A proline sits in the loop that trails from the C-terminal end of a phage tail assembly protein from Bradyrhizobium, offering a small, rigid, nonpolar ring between polar neighbours. That protein, or possibly one domain of it, was the target for a helical minibinder of 75 residues.

Target sequence: MSDTKFKLSKALQTHSGEVSELTLKEPTARLFVAHGEPFKIRVITNADESQNVEYDFDNAKMVKFLAGMVEPKVDDLIIGGLRASDYLSLRMRAAEVIIGITGTDPTQPSAA

Starting binder: SRFLRRFLRRLLREMRRYGGRHSNAMKVLYVAFSNAMVRVAKANGYRGSPAVVRRMRRLIRRFRRAARRYIRRHQ

Structure prediction before any mutation:
């Protein structure tokens, strides 16, 4: 279980007042059941044989997931009112929380 | 190089073996381990000496360990 704090560059206006920081929680299985997969990962092989992951987001589903993952609770319509740069950063941070592989290089013996 | 591509295919098969509902996570692990294989190959002039082959096999074993650990933690 991990709690991830995310500071907004522009505060959201909610019925409970101004919100300038969100906490991302791990999603429940119910979010997947209700909305399906919010993104797919594609493996991209570069010309130099190195590889990257590329996230292929479904933004409509991602907004539903964010509404179900954030504290304080804000609905998907309020999430849709985020400054675009905040949304793009937040959706990527949320994708990392959803997958649960972050930080330490997984190829290192101590991490494996 | 043919030896590198052979090991990358083995790693790809391992990724698919553990995929299923964890497909996204296995892809993330696959990319990390495949890049480690490329780095080892590049550092050794893309030559498949016995020492390089042993390192590639070690990376396969580490991938399996990381995949099983992930699955245990998320099931």
């Amino acid at each position: 279980m991990s709690d991830t704090k995310f500071k907004l560059s522009k505060a959201l206006q909610t019925h409970s007042g101004e919100v300038s920081e969100l906490t991302l929680k791990e999603p429940t299985a119910r979010l997947f059941v209700a909305h399906g997969e919010p993104f797919k990962i594609r493996v991209i092989t570069n010309a130099d044989e190195s590889q990257n992951v590329e996230y292929d987001f479904d933004n409509a589903k991602m907004v539903k997931f964010l509404a179900g993952m954030v504290e304080p609770k804000v609905d998907d319509l309020i999430i849709g009112g985020l400054r675009a740069s905040d949304y793009l950063s937040l959706r990527m941070r949320a994708a990392e929380v959803i997958i649960g592989i972050t930080g330490t290089d997984p190829t290192q013996p101590s991490a494996a | 190089s043919r030896f590198l591509r052979r090991f990358l295919r083995r790693l790809l098969r391992e990724m698919r073996r553990y995929g299923g509902r964890h497909s996204n996570a296995m892809k993330v692990l696959y990319v990390a381990f495949s890049n480690a294989m490329v780095r080892v190959a590049k550092a050794n002039g893309y030559r498949g000496s016995p020492a390089v082959v042993r390192r590639m096999r070690r990376l396969i074993r580490r991938f399996r360990r990381a995949a099983r650990r992930y699955i245990r933690r998320h099931q």

All structures and outcomes here were computed, and none was checked by experiment. The binder's second helix lay against the target's strands and trailing loop, with its third helix adding a few contacts. Each trial altered the best design so far, the incumbent, and was compared with it. Substitutions always refer to binder residues.

Trial 1 made the substitution Asn35Tyr in the second helix, where the asparagine rested against target Gln51 and hydrogen-bonded to its backbone. In the prediction, this appeared highly detrimental to binding. The variant could not be placed on the target with confidence. A large ring probably could not reproduce the short amide's bond to the edge of a strand.

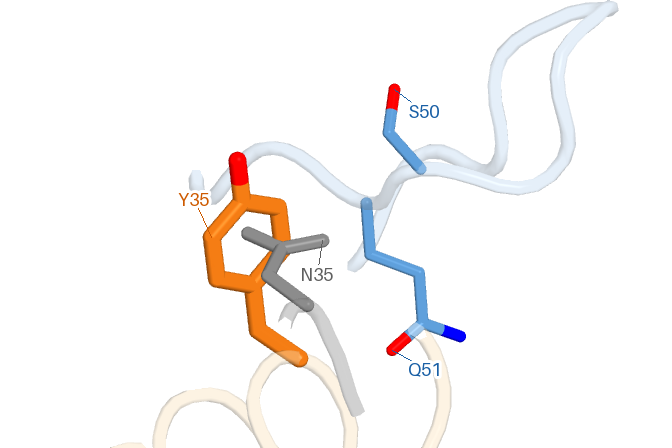
Asn35Tyr is shown by target Ser50 and Gln51, with the old side chain in gray, the new one in orange and target residues in blue. In every panel, a dashed line is a polar contact in that particular model; only those that persist from model to model count as bonds in the text.

Trial 2 tested Arg65Leu in the third helix, replacing an arginine that only grazed target Ala112. Grafting it onto the incumbent left the predicted grip essentially unchanged. The leucine made no lasting contact, although binder Val38 now met target Glu49. Position 65 seemed too peripheral for its charge to matter.

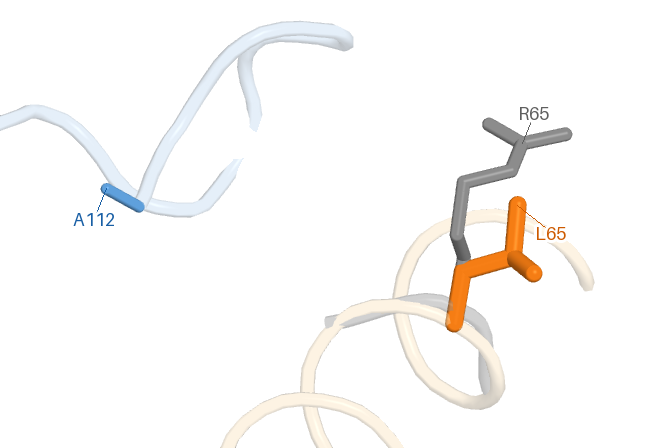
Arg65Leu is shown near target Ala112.

Trial 3 introduced Val31Gly in the second helix, where the valine nestled among target Val43, Gln51, Asn52 and Val53. The substitution made predicted binding weaker, and no reliable bound arrangement emerged. Glycine presumably left that patch of strand uncovered, and its flexibility may also have unsettled the helix.

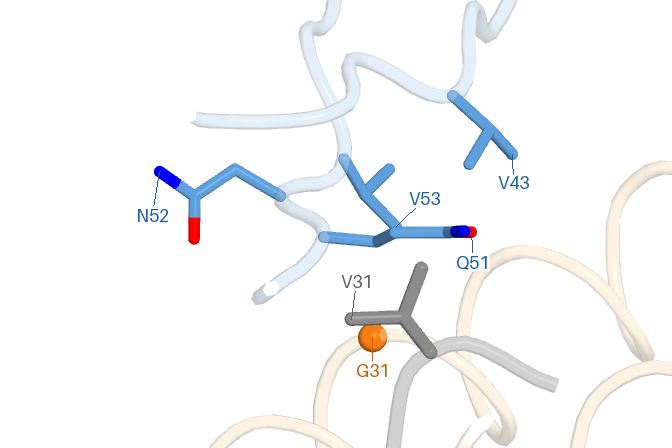
Val31Gly is shown among target Val43, Gln51, Asn52 and Val53.

Trial 4 tried Arg62Ile at a third-helix position that leaned on target Pro109. The likely effect was that binding got neither stronger nor weaker. Isoleucine kept that contact and also reached target Thr107, suggesting that a branched hydrocarbon could stand in for the nonpolar stem of arginine.

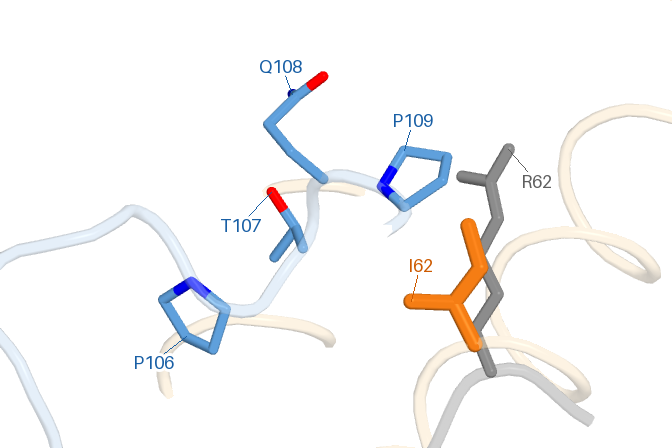
Arg62Ile is shown along the target loop from Pro106 to Pro109.

Trial 5 made Ala32Ser in the second helix, where the alanine lay against target Pro106, the proline of the trailing loop. The variant was expected to be neither tighter nor looser than the incumbent. Serine only brushed target Thr104 and Pro106. Binder Ala36 gained contact with Pro106 while binder Leu29 lost it, and binder Phe33 and Arg62 parted from target Thr107 and Pro109. The loop seemed able to resettle at little cost.

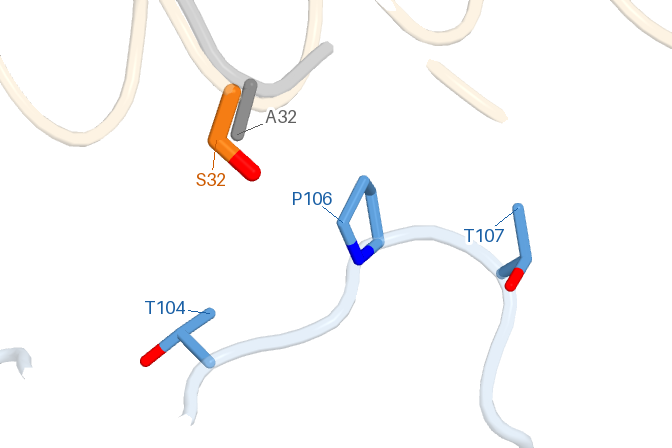
Ala32Ser is shown beside target Thr104, Pro106 and Thr107.

Trial 6 moved to the first helix with Leu4Val, shortening a leucine that scarcely reached target Glu49. It appeared inconsequential for predicted binding. Valine had no consistent contact with the target, and so faint an interaction had probably contributed little.

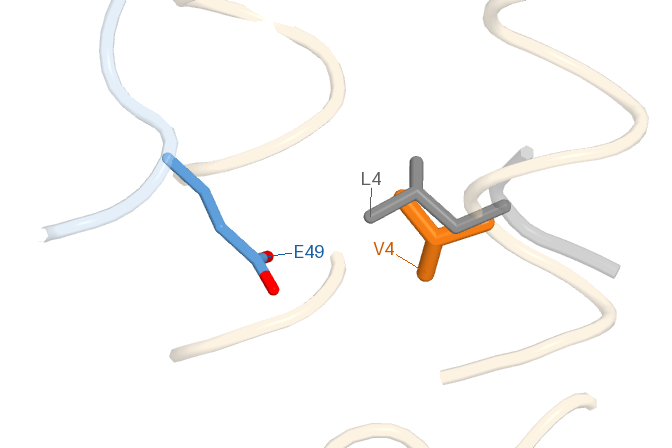
Leu4Val is shown near target Glu49.

Trial 7 tested Phe33Asn in the second helix, where the ring lay against target Pro106 and Thr107. Grafting it onto the incumbent loosened the predicted grip and left the binder's placement uncertain. Aromatic faces pair well with proline rings, and a small polar amide was probably a poor replacement for that surface.

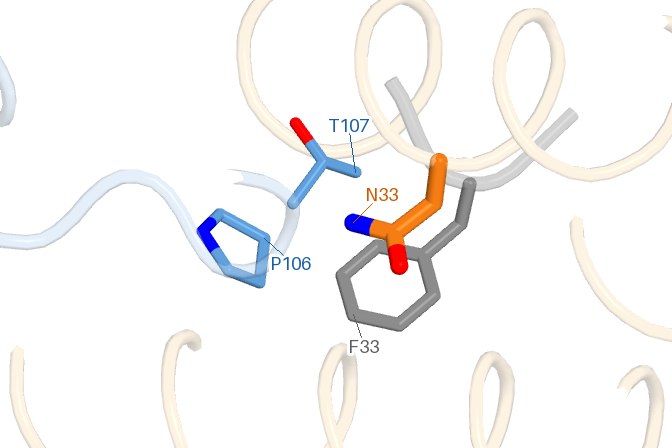
Phe33Asn is shown beside target Pro106 and Thr107.

Trial 8 introduced Asn24Trp early in the second helix, where the asparagine touched target Ile41 and hydrogen-bonded to its backbone. This made computed binding weaker, with no dependable model of the complex. As at position 35, a bulky ring had displaced a compact amide at a strand, likely sacrificing the bond and crowding the site.

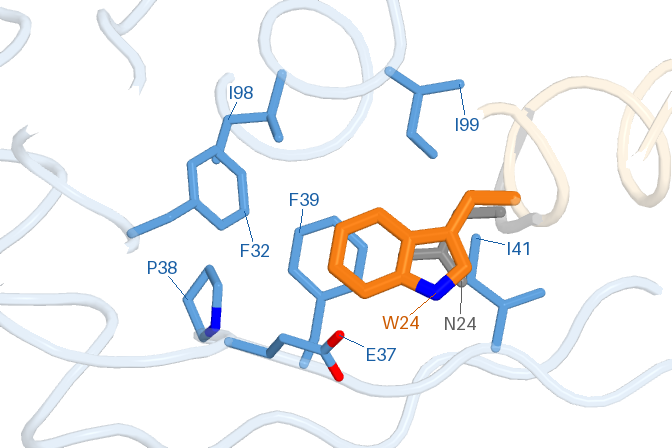
Asn24Trp is shown with nearby target residues, including Phe39, Ile41, Ile98 and Ile99.

Trial 9 tried Ala25Tyr at the next position, whose methyl group only skimmed target Ile99 and Ile101. The likely effect was that binding stayed about as strong. Tyrosine settled against target Ile99, but binder Asn24 lost its bond to the target Ile41 backbone, and binder Leu29 and Tyr70 lost contact with target Ile101. The gain and the losses may have cancelled.

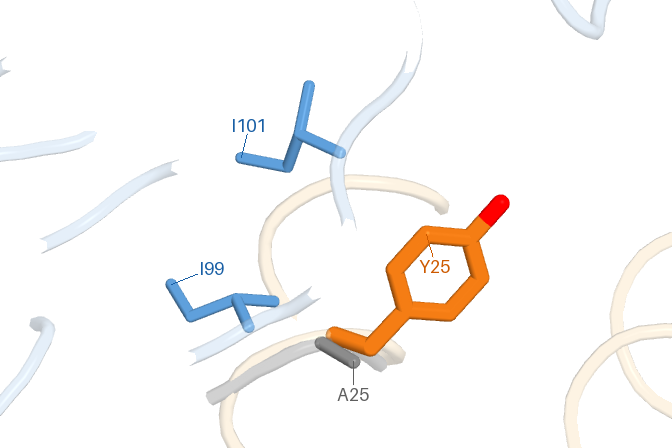
Ala25Tyr is shown next to target Ile99 and Ile101.

Trial 10 paired Ala32Val with Arg65Lys, replacing the alanine on target Pro106 and the arginine at the fringe of target Ala112. Together they likely made the binder neither tighter nor looser. Valine stayed on Pro106 and lysine met target Ser110. Binder Ala36 and Leu59 gained contact with Pro106, and binder Val28 with target Ile99, but the loop contacts lost in trial 5 were lost again. This looked like another even exchange.

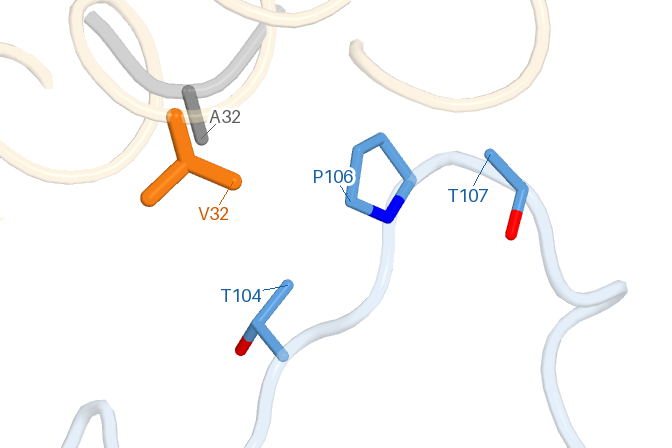
Ala32Val is shown beside target Thr104, Pro106 and Thr107.

Trial 11 put a longer, polar side chain in place of the same alanine on target Pro106, with Ala32Gln. It appeared beneficial to predicted binding, and the variant became the incumbent. Glutamine hydrogen-bonded to the backbone of target Thr102, and binder Arg39 formed a salt bridge with target Asp105. The same loop contacts were lost as with serine and valine, but here new polar links plausibly outweighed them. Glutamine had a reach that those shorter side chains lacked.

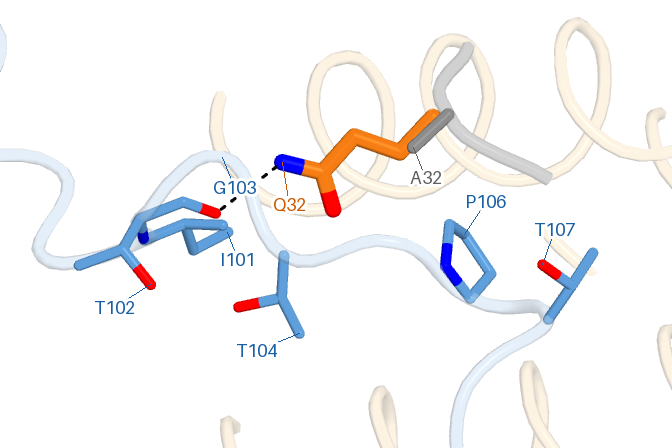
Ala32Gln is shown along the target loop, including Thr102, Thr104 and Pro106.

Trial 12 combined Ala25Trp, at the margin of target Ile99 and Ile101, with Val31Ile, in the patch formed by target Val43, Gln51, Asn52 and Val53. Grafting both onto the incumbent greatly loosened its predicted grip, and no trustworthy bound structure resulted. Tryptophan may have exceeded the room that tyrosine had found, or isoleucine may have overfilled a snug site. Neither was tested alone, so the cause remained open.

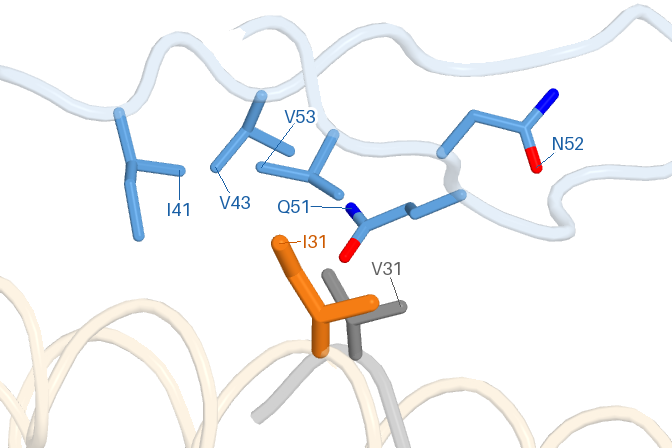
Val31Ile is shown among target Ile41, Val43, Gln51, Asn52 and Val53.

Trial 13 made Met37Leu in the second helix and Val53Ile in the third, at positions without regular target contact. The pair made predicted binding no different. Neither new side chain engaged the target. Binder Phe33 and Ala36 met target Thr107 and binder Arg62 returned to target Pro109, while binder Gln32 lost its bond to target Thr102. That bond was therefore perhaps only one of several comparable ways to hold the loop.

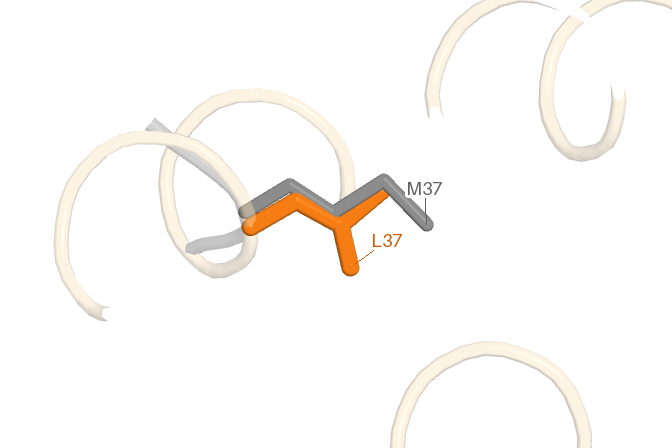
Met37Leu is shown with no target residue close enough to be drawn.

Trial 14 joined Leu12Arg, at a first-helix position away from the interface, with Phe33Tyr, whose original ring rested on target Pro106. The likely effect was that binding got stronger, and both substitutions were carried forward. Arginine made no sustained target contact, and tyrosine lay on Pro106 just as phenylalanine had. The contacts did not explain the gain, and neither substitution could be credited alone, but the result fitted a preference for an aromatic ring at position 33.

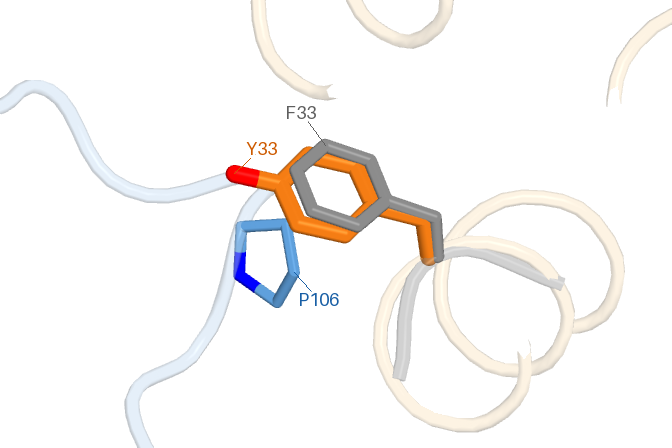
Phe33Tyr is shown against target Pro106.

Trial 15 tested Tyr30Phe in the second helix. In the incumbent, this tyrosine lay against target Val43 and Gln51 and also hydrogen-bonded to Gln51. The variant was predicted to be neither tighter nor looser, and the tyrosine stayed. Phenylalanine retained only the Val43 contact, which suggested that the hydroxyl's bond was dispensable. An exposed hydrogen bond often earns little because water can supply the same interaction.

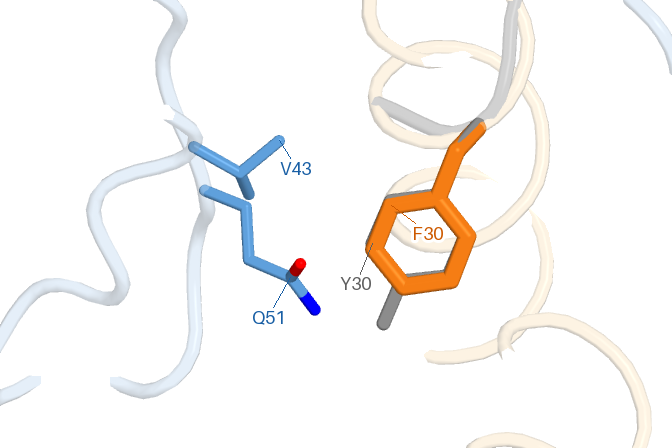
Tyr30Phe is shown beside target Val43 and Gln51.

Trial 16 combined Leu4Ile, at the outskirts of target Glu49, with Asn35Asp, at the asparagine bonded to the target Gln51 backbone. The pair appeared detrimental to predicted binding. Neither new residue held a contact with the target. Since position 4 had tolerated valine, aspartate was the likelier cause, though it was not isolated. It matches asparagine in size but cannot donate a hydrogen bond to a backbone carbonyl, and its charge may have been unwelcome near target Glu49.

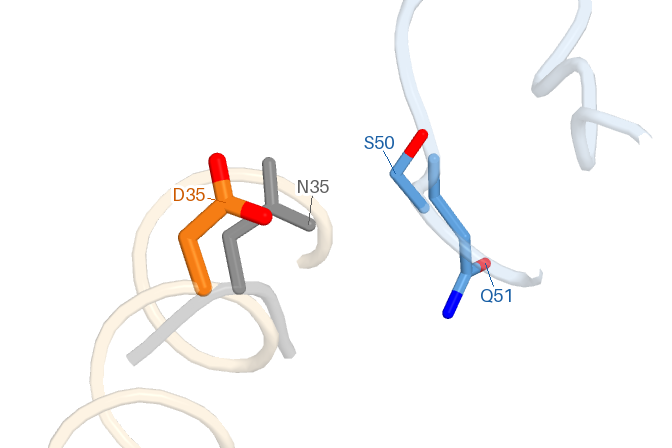
Asn35Asp is shown by target Ser50 and Gln51.

Trial 17 made Ser34Ala in the second helix, where the serine only lightly touched target Gln51. Grafting it onto the incumbent improved the predicted grip, and it was kept. Alanine sat more fully against Gln51. A methyl group is cheaper to bury than an unpaired hydroxyl, and alanine also favors helices, so either property may have helped.

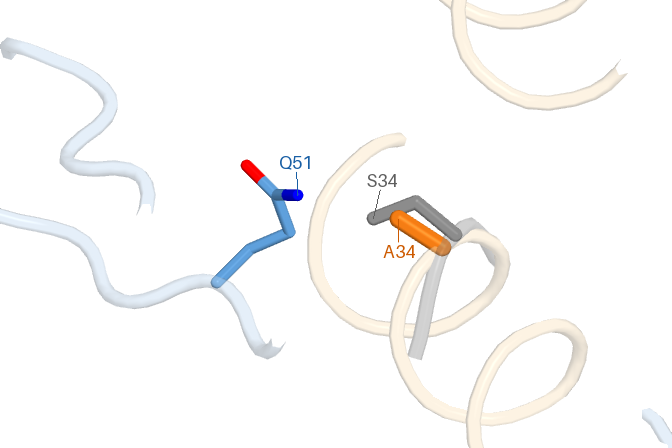
Ser34Ala is shown against target Gln51.

That variant was the best design overall, carrying Leu12Arg, Ala32Gln, Phe33Tyr and Ser34Ala. It was predicted to bind far better than the starting design, with a confidently modelled interface.

Final binder: SRFLRRFLRRLRREMRRYGGRHSNAMKVLYVQYANAMVRVAKANGYRGSPAVVRRMRRLIRRFRRAARRYIRRHQ

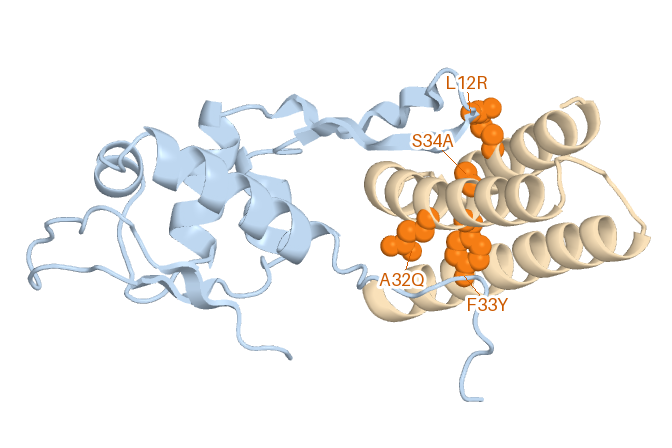
The whole final complex is shown with the target in pale blue, the binder in pale orange and the side chains that differ from the start as orange spheres.

Along the target's strands, the predictions favored compact side chains on the binder's second helix. Binder Asn24 bonded to the backbone of target Phe39 and Ile41, and binder Asn35 to that of target Gln51. Between them, binder Val31 filled the patch around target Val43 and Val53, and binder Ala34 lay against Gln51. Binder position 30 accepted either tyrosine or phenylalanine. Binder Lys27, which bonded to the target Ile41 backbone, and binder Val28, Leu29 and Tyr70, which covered target Ile101, were never varied, so their importance could only be inferred.

Along the trailing loop, the predictions favored an aromatic ring at binder position 33 against target Pro106, and glutamine at position 32. The glutamine's own hydrogen bond was absent from the final model, whereas the accompanying salt bridge between binder Arg39 and target Asp105 persisted. Binder positions 4, 62 and 65 were indifferent to the replacements tried.

The predictions argued against large rings at binder positions 24 and 35, glycine at 31 and a small polar residue at 33. Less certainly, they disfavored aspartate at 35 and enlarging positions 25 and 31 together. The favored binder presented short amides to the strand backbone, close-fitting nonpolar groups between them and an aromatic face to the proline.